Interviewer: The target is the C-terminal domain-containing protein of sporulation initiation factor Spo0A, from Bacillota: MGSRRAVAVEYLLSLGFKPGNSGFYYLSDLITMRLSGEEIAPLSTCGYPKVGRKYKKSAATVDKSIQNAISGAWMRGDIDTLYLQFGNTVSSDRGKPGNLQFVFQACENLRCSRISGSGNEK

The starting nanobody is: QVQLVETGGGLVQPGGSLKLSCAASGSSFILYIMGWYRQAPGKQRELVATMNPEGPIKSEDSVKGRFTISRDNAKNTVYLQMNSLKPEDTAVYYCNAGYIVNRSENYWGQGTQVTVSS

Where do they meet?

Designer: On the target's helical residues A6, V7, E10, Y11, S14, L15, L35, T81, L84, Q85 and L110 to C112, and its loop from S113 to I115. Numbering runs sequentially along each chain, with no antibody scheme. All structures and binding effects here are computed, not measured.

Initially, the binder's I30 and L31 in CDR1 lie against the helix bearing target E10, while N52 and E54 in CDR2 hydrogen-bond to the target backbone from L110 to C112. In CDR3, I100 and V101 rest on target Y11.

Interviewer: What does G55F do in CDR2?

Designer: It is predicted to be neutral. Glycine grazes target L110 and R111, whereas phenylalanine grazes L35. The binder shifts, losing CDR2 hydrogen bonds but gaining one from V101 to target Q85. The parent sequence, meaning the best so far, stays.

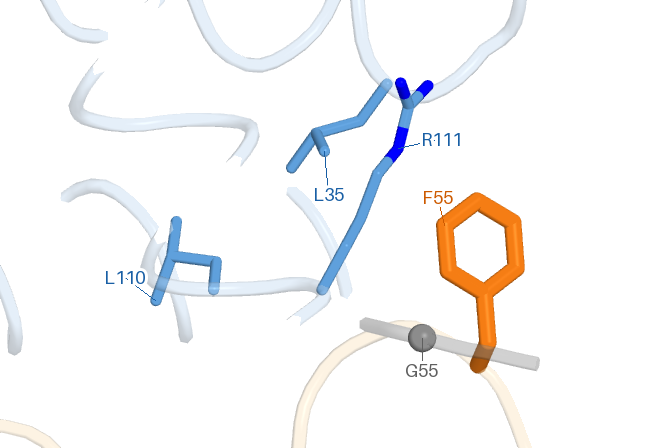
G55F near target L35, L110 and R111, with the old side chain gray, the new orange and target residues blue. These views use one predicted model apiece and draw its polar contacts as dashes; some don't hold up in repeat predictions, and the text doesn't count them.

Interviewer: And P53S with Y99L?

Designer: That mutant is expected to be a far weaker binder. Originally, P53 brushes target V7 and L110, and Y99 in CDR3 brushes S14. The mutant cannot be placed reliably, which such light contacts do not explain.

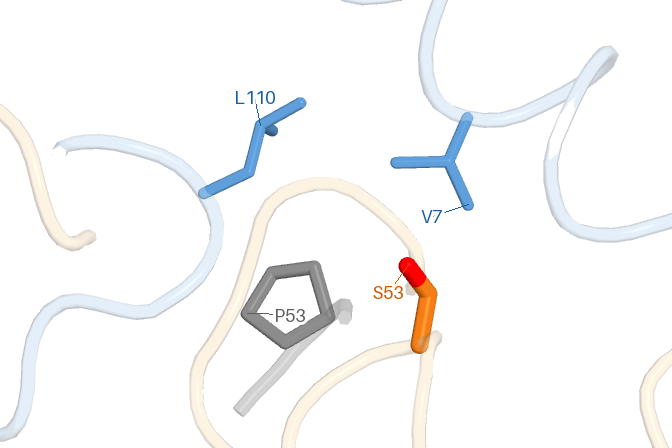
P53S overlaid on the earlier pose, with target V7 and L110.

Interviewer: What about N52L?

Designer: It is expected to hurt. Asparagine hydrogen-bonds to the backbone of target R111 and C112. Leucine's side chain cannot, which may be why the pose becomes uncertain.

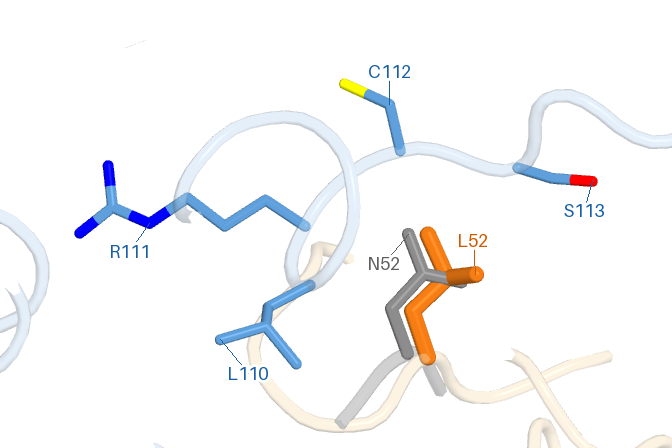
N52L beside target L110 to S113.

Interviewer: S28N, in CDR1?

Designer: The prediction is neutral, so it is not kept. Serine has no stable contact and asparagine only skims target E10, while binder I100 loses its packing against target Y11.

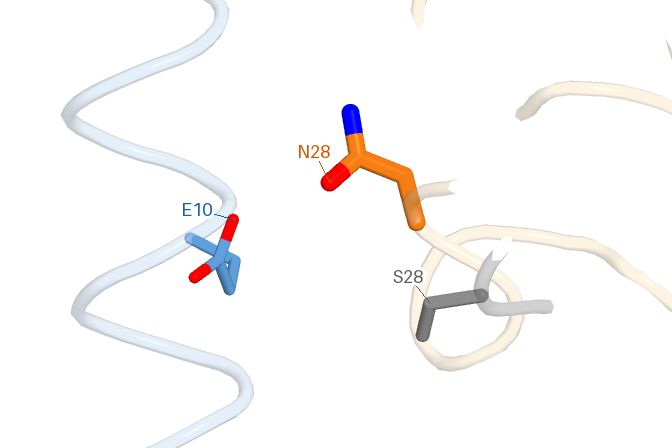
S28N with target E10.

Interviewer: How do E54D and I100T fare together?

Designer: They are predicted to be strongly deleterious, leaving no dependable pose. E54 forms a salt bridge with target R4, and I100 sits against target Y11 and L110. Aspartate's shorter reach or threonine's smaller nonpolar surface could be responsible.

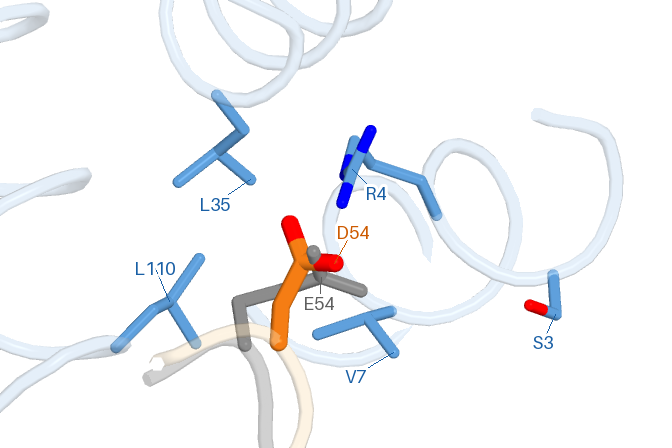
E54D overlaid on the earlier pose, near target R4, V7, L35 and L110.

Interviewer: And T50I with P53A?

Designer: These CDR2 mutations are expected to hurt greatly. T50 leans on target I115 and P53 lightly meets V7 and L110, but the mutant's placement is unclear. Added bulk or lost proline rigidity might matter.

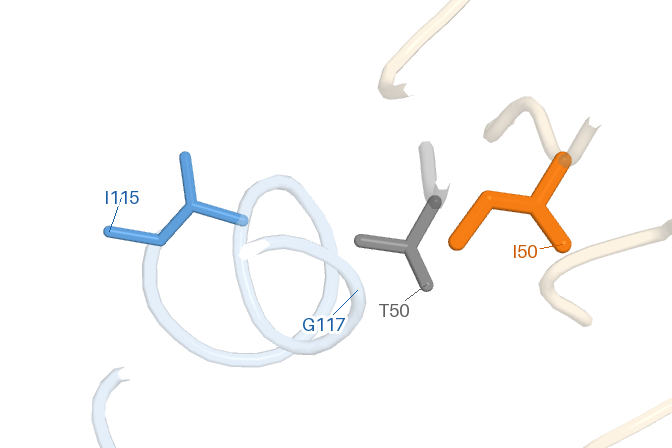
T50I with target I115 and G117.

Interviewer: What happens with N52T?

Designer: A weaker binder is expected. Threonine only skims target L110 to S113, without asparagine's hydrogen bonds. The shifted binder brings I33 and I57 against target S113, but E54 loses its backbone bond to target L110.

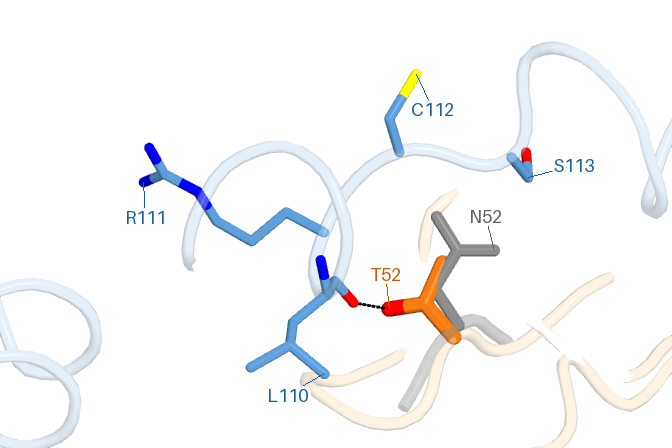
N52T beside target L110 to S113.

Interviewer: N52D together with I100R?

Designer: The pair is predicted to be highly deleterious, with no reliable pose. Aspartate lacks the amide that can donate bonds to the target backbone, and arginine brings charge where isoleucine meets target Y11 and L110. Either could account for it.

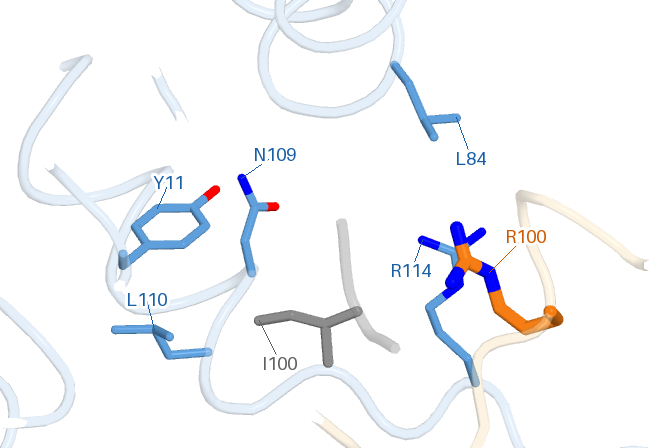
I100R overlaid on the earlier pose, near target Y11, L84, L110 and R114.

Interviewer: And N52E alone?

Designer: It is expected to be a much weaker binder, and its position is unresolved. A longer, negative side chain probably suits the backbone carbonyls of target R111 and C112 poorly.

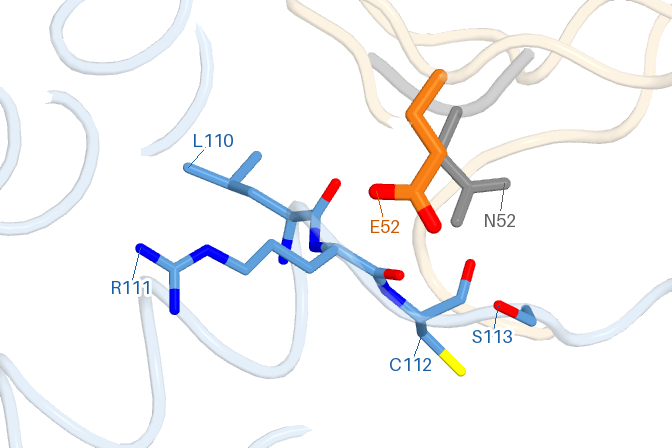
N52E overlaid on the earlier pose, beside target L110 to S113.

Interviewer: What of E54D with R103N?

Designer: Together they are expected to hurt badly. In CDR3, R103N removes a positive charge near target R114, but also the side chain packed against it, while E54D shortens the partner of target R4. No clear pose emerges to separate the effects.

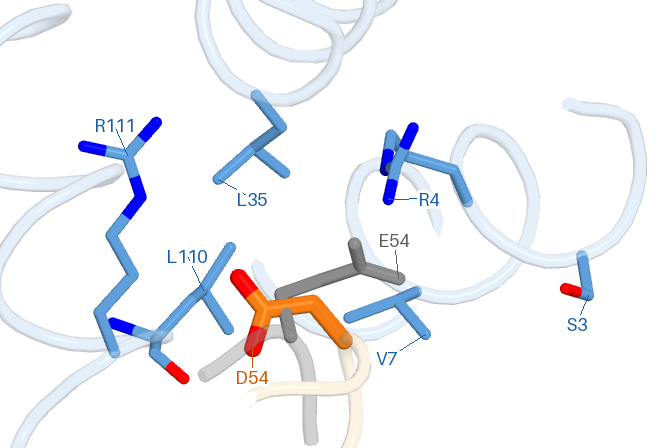
E54D overlaid on the earlier pose, near target R4, L35, L110 and R111.

Interviewer: How about L31I?

Designer: It is predicted to be strongly deleterious. Leucine nestles against target E10 and Y11, whereas the mutant has no trustworthy placement. Both side chains are hydrophobic, and the contacts offer no clear reason.

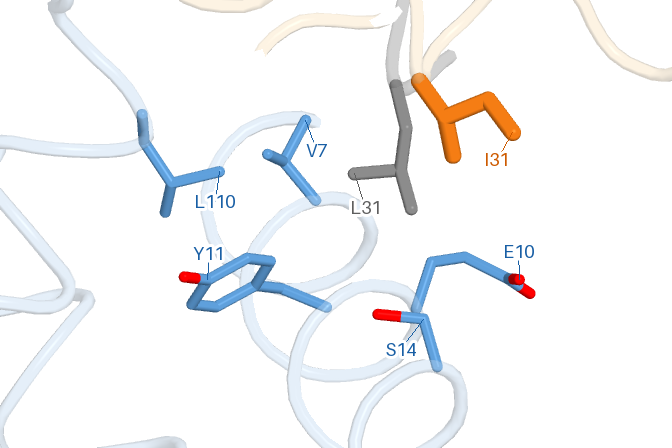
L31I overlaid on the earlier pose, near target V7, E10, Y11 and S14.

Interviewer: And Y99N?

Designer: This mutant is expected to be a stronger binder and becomes the parent sequence. Position 99 merely trades a glancing contact with target S14 for one with I115, so the benefit may be indirect. Binder I33 now packs against target S113, and P53 against L110. N52 bonds to the backbone of target S113 instead of C112, while T50 loses its packing with target I115.

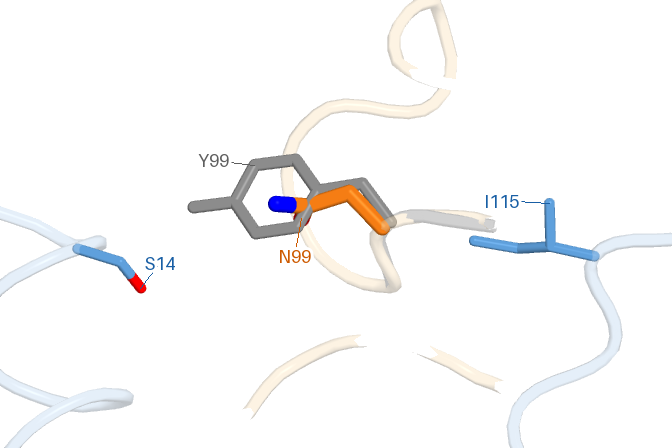
Y99N with target S14 and I115.

Interviewer: On that background, what do L31I and K58E do?

Designer: They are predicted to be beneficial, and both are carried forward. I31 retains leucine's contacts with target E10 and Y11. In CDR2, K58 has no steady partner, but E58 forms a salt bridge with target R114. Binder Y37 also gains target G119, while R103 loses target I115. The bridge is a plausible cause, given L31I's earlier result, but the background differs and K58E never appears alone.

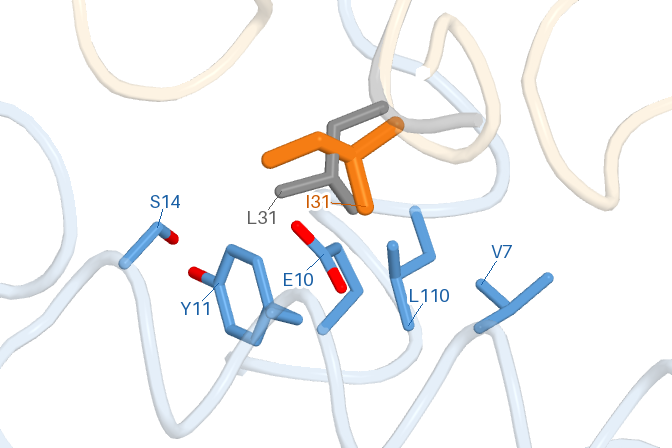
L31I near target V7, E10, Y11 and S14.

Interviewer: What does E54L do?

Designer: It is expected to help, and it joins the parent sequence. Leucine gives up the salt bridge to target R4 and the backbone bond to L110, and lies against L35, L110 and R111. This largely nonpolar patch may prefer a hydrophobic partner. As the binder shifts, N52 loses some packing but bonds to the target L110 backbone, P53 meets target V7, and I57 meets target R114.

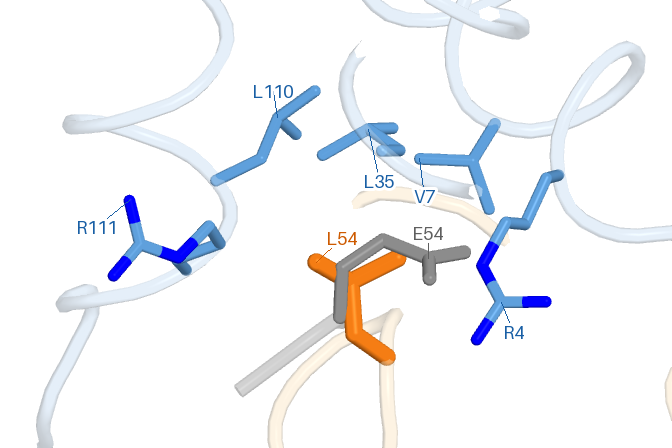
E54L with target R4, V7, L35, L110 and R111.

Interviewer: And N52I in this setting?

Designer: A far weaker binder is expected. Asparagine now bonds to the backbone of target L110, R111 and S113, and to the S113 side chain. Isoleucine only presses against R111 and C112, suggesting that packing cannot replace those bonds.

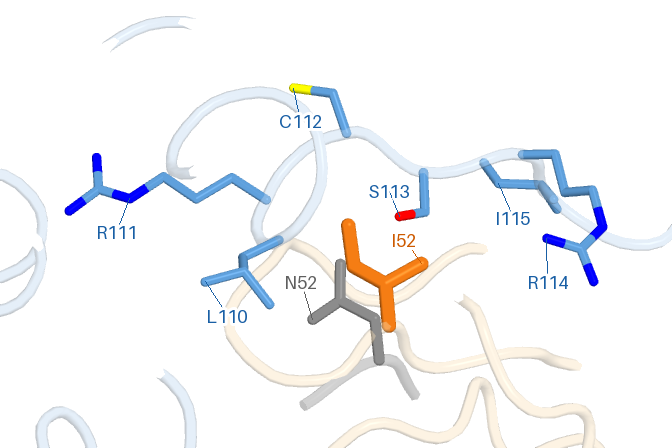
N52I beside target L110 to I115.

Interviewer: R103P?

Designer: It is predicted to be neutral, so arginine stays. Both residues rest against target L84, which suggests the charge matters little here.

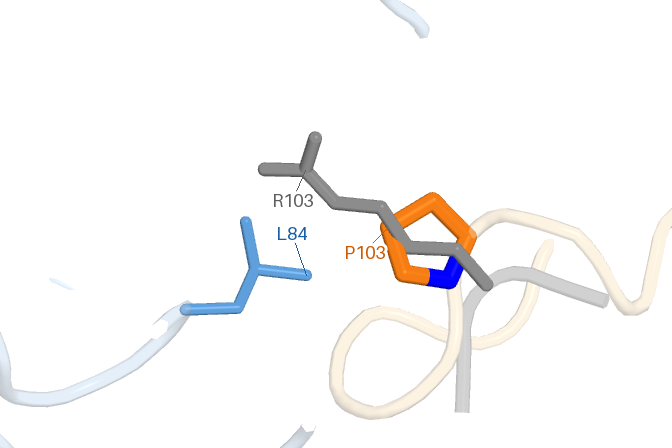
R103P with target L84.

Interviewer: What about the binder's G35R, in CDR1?

Designer: That mutation is predicted to be deleterious. Glycine has no lasting target contact, and arginine hardly reaches target I115, while binder I57 loses its packing against target R114. The added bulk may disturb its neighbors.

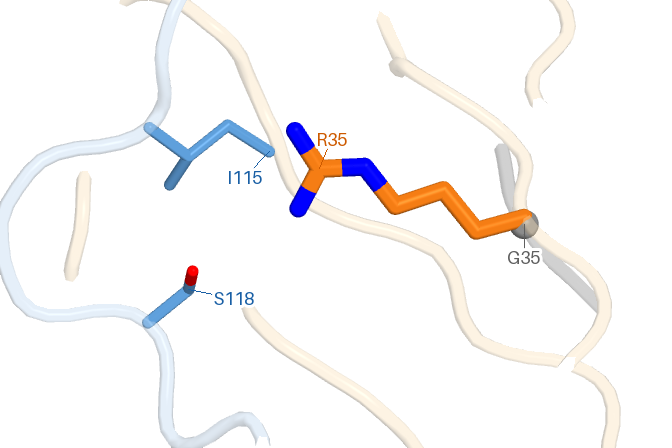
G35R with target I115 and S118.

Interviewer: Which design is best overall?

Designer: The one carrying L31I, E54L, K58E and Y99N. It is expected to be a far stronger binder than the start, with a confidently modelled interface: QVQLVETGGGLVQPGGSLKLSCAASGSSFIIYIMGWYRQAPGKQRELVATMNPLGPIESEDSVKGRFTISRDNAKNTVYLQMNSLKPEDTAVYYCNAGNIVNRSENYWGQGTQVTVSS

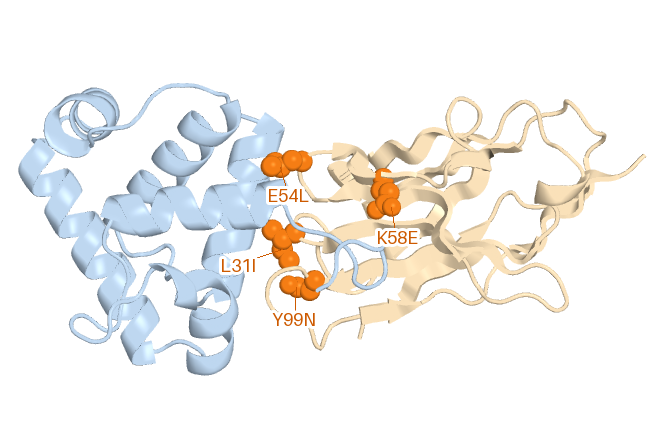
The final complex, with the target pale blue, the binder pale orange and the changed side chains as orange spheres.

Interviewer: So what does this target want from a binder?

Designer: The predictions favor asparagine at binder position 52, bonding to the target backbone between L110 and S113. Around it, they favor leucine at 54 against target L35 and L110, P53 against V7, and I57 with an acidic residue at 58 beside R114, though the evidence for E58 comes from a paired mutation.

Aliphatic side chains carry much of the remaining modelled interface: I30 and I31 along the helix bearing target E10, I33 on the target's S113 to I115 loop, and I100 and V101 around target Y11, with the I100 backbone bonding to target Q85. At binder position 99, asparagine is preferred to tyrosine, while 28, 55 and 103 each tolerate a substitution without gain. The predictions argue against replacing N52, putting arginine at binder position 35, or making L31I alone in the starting sequence. Shortening E54 or making I100 polar also looks unfavorable, though those mutations appear only in pairs.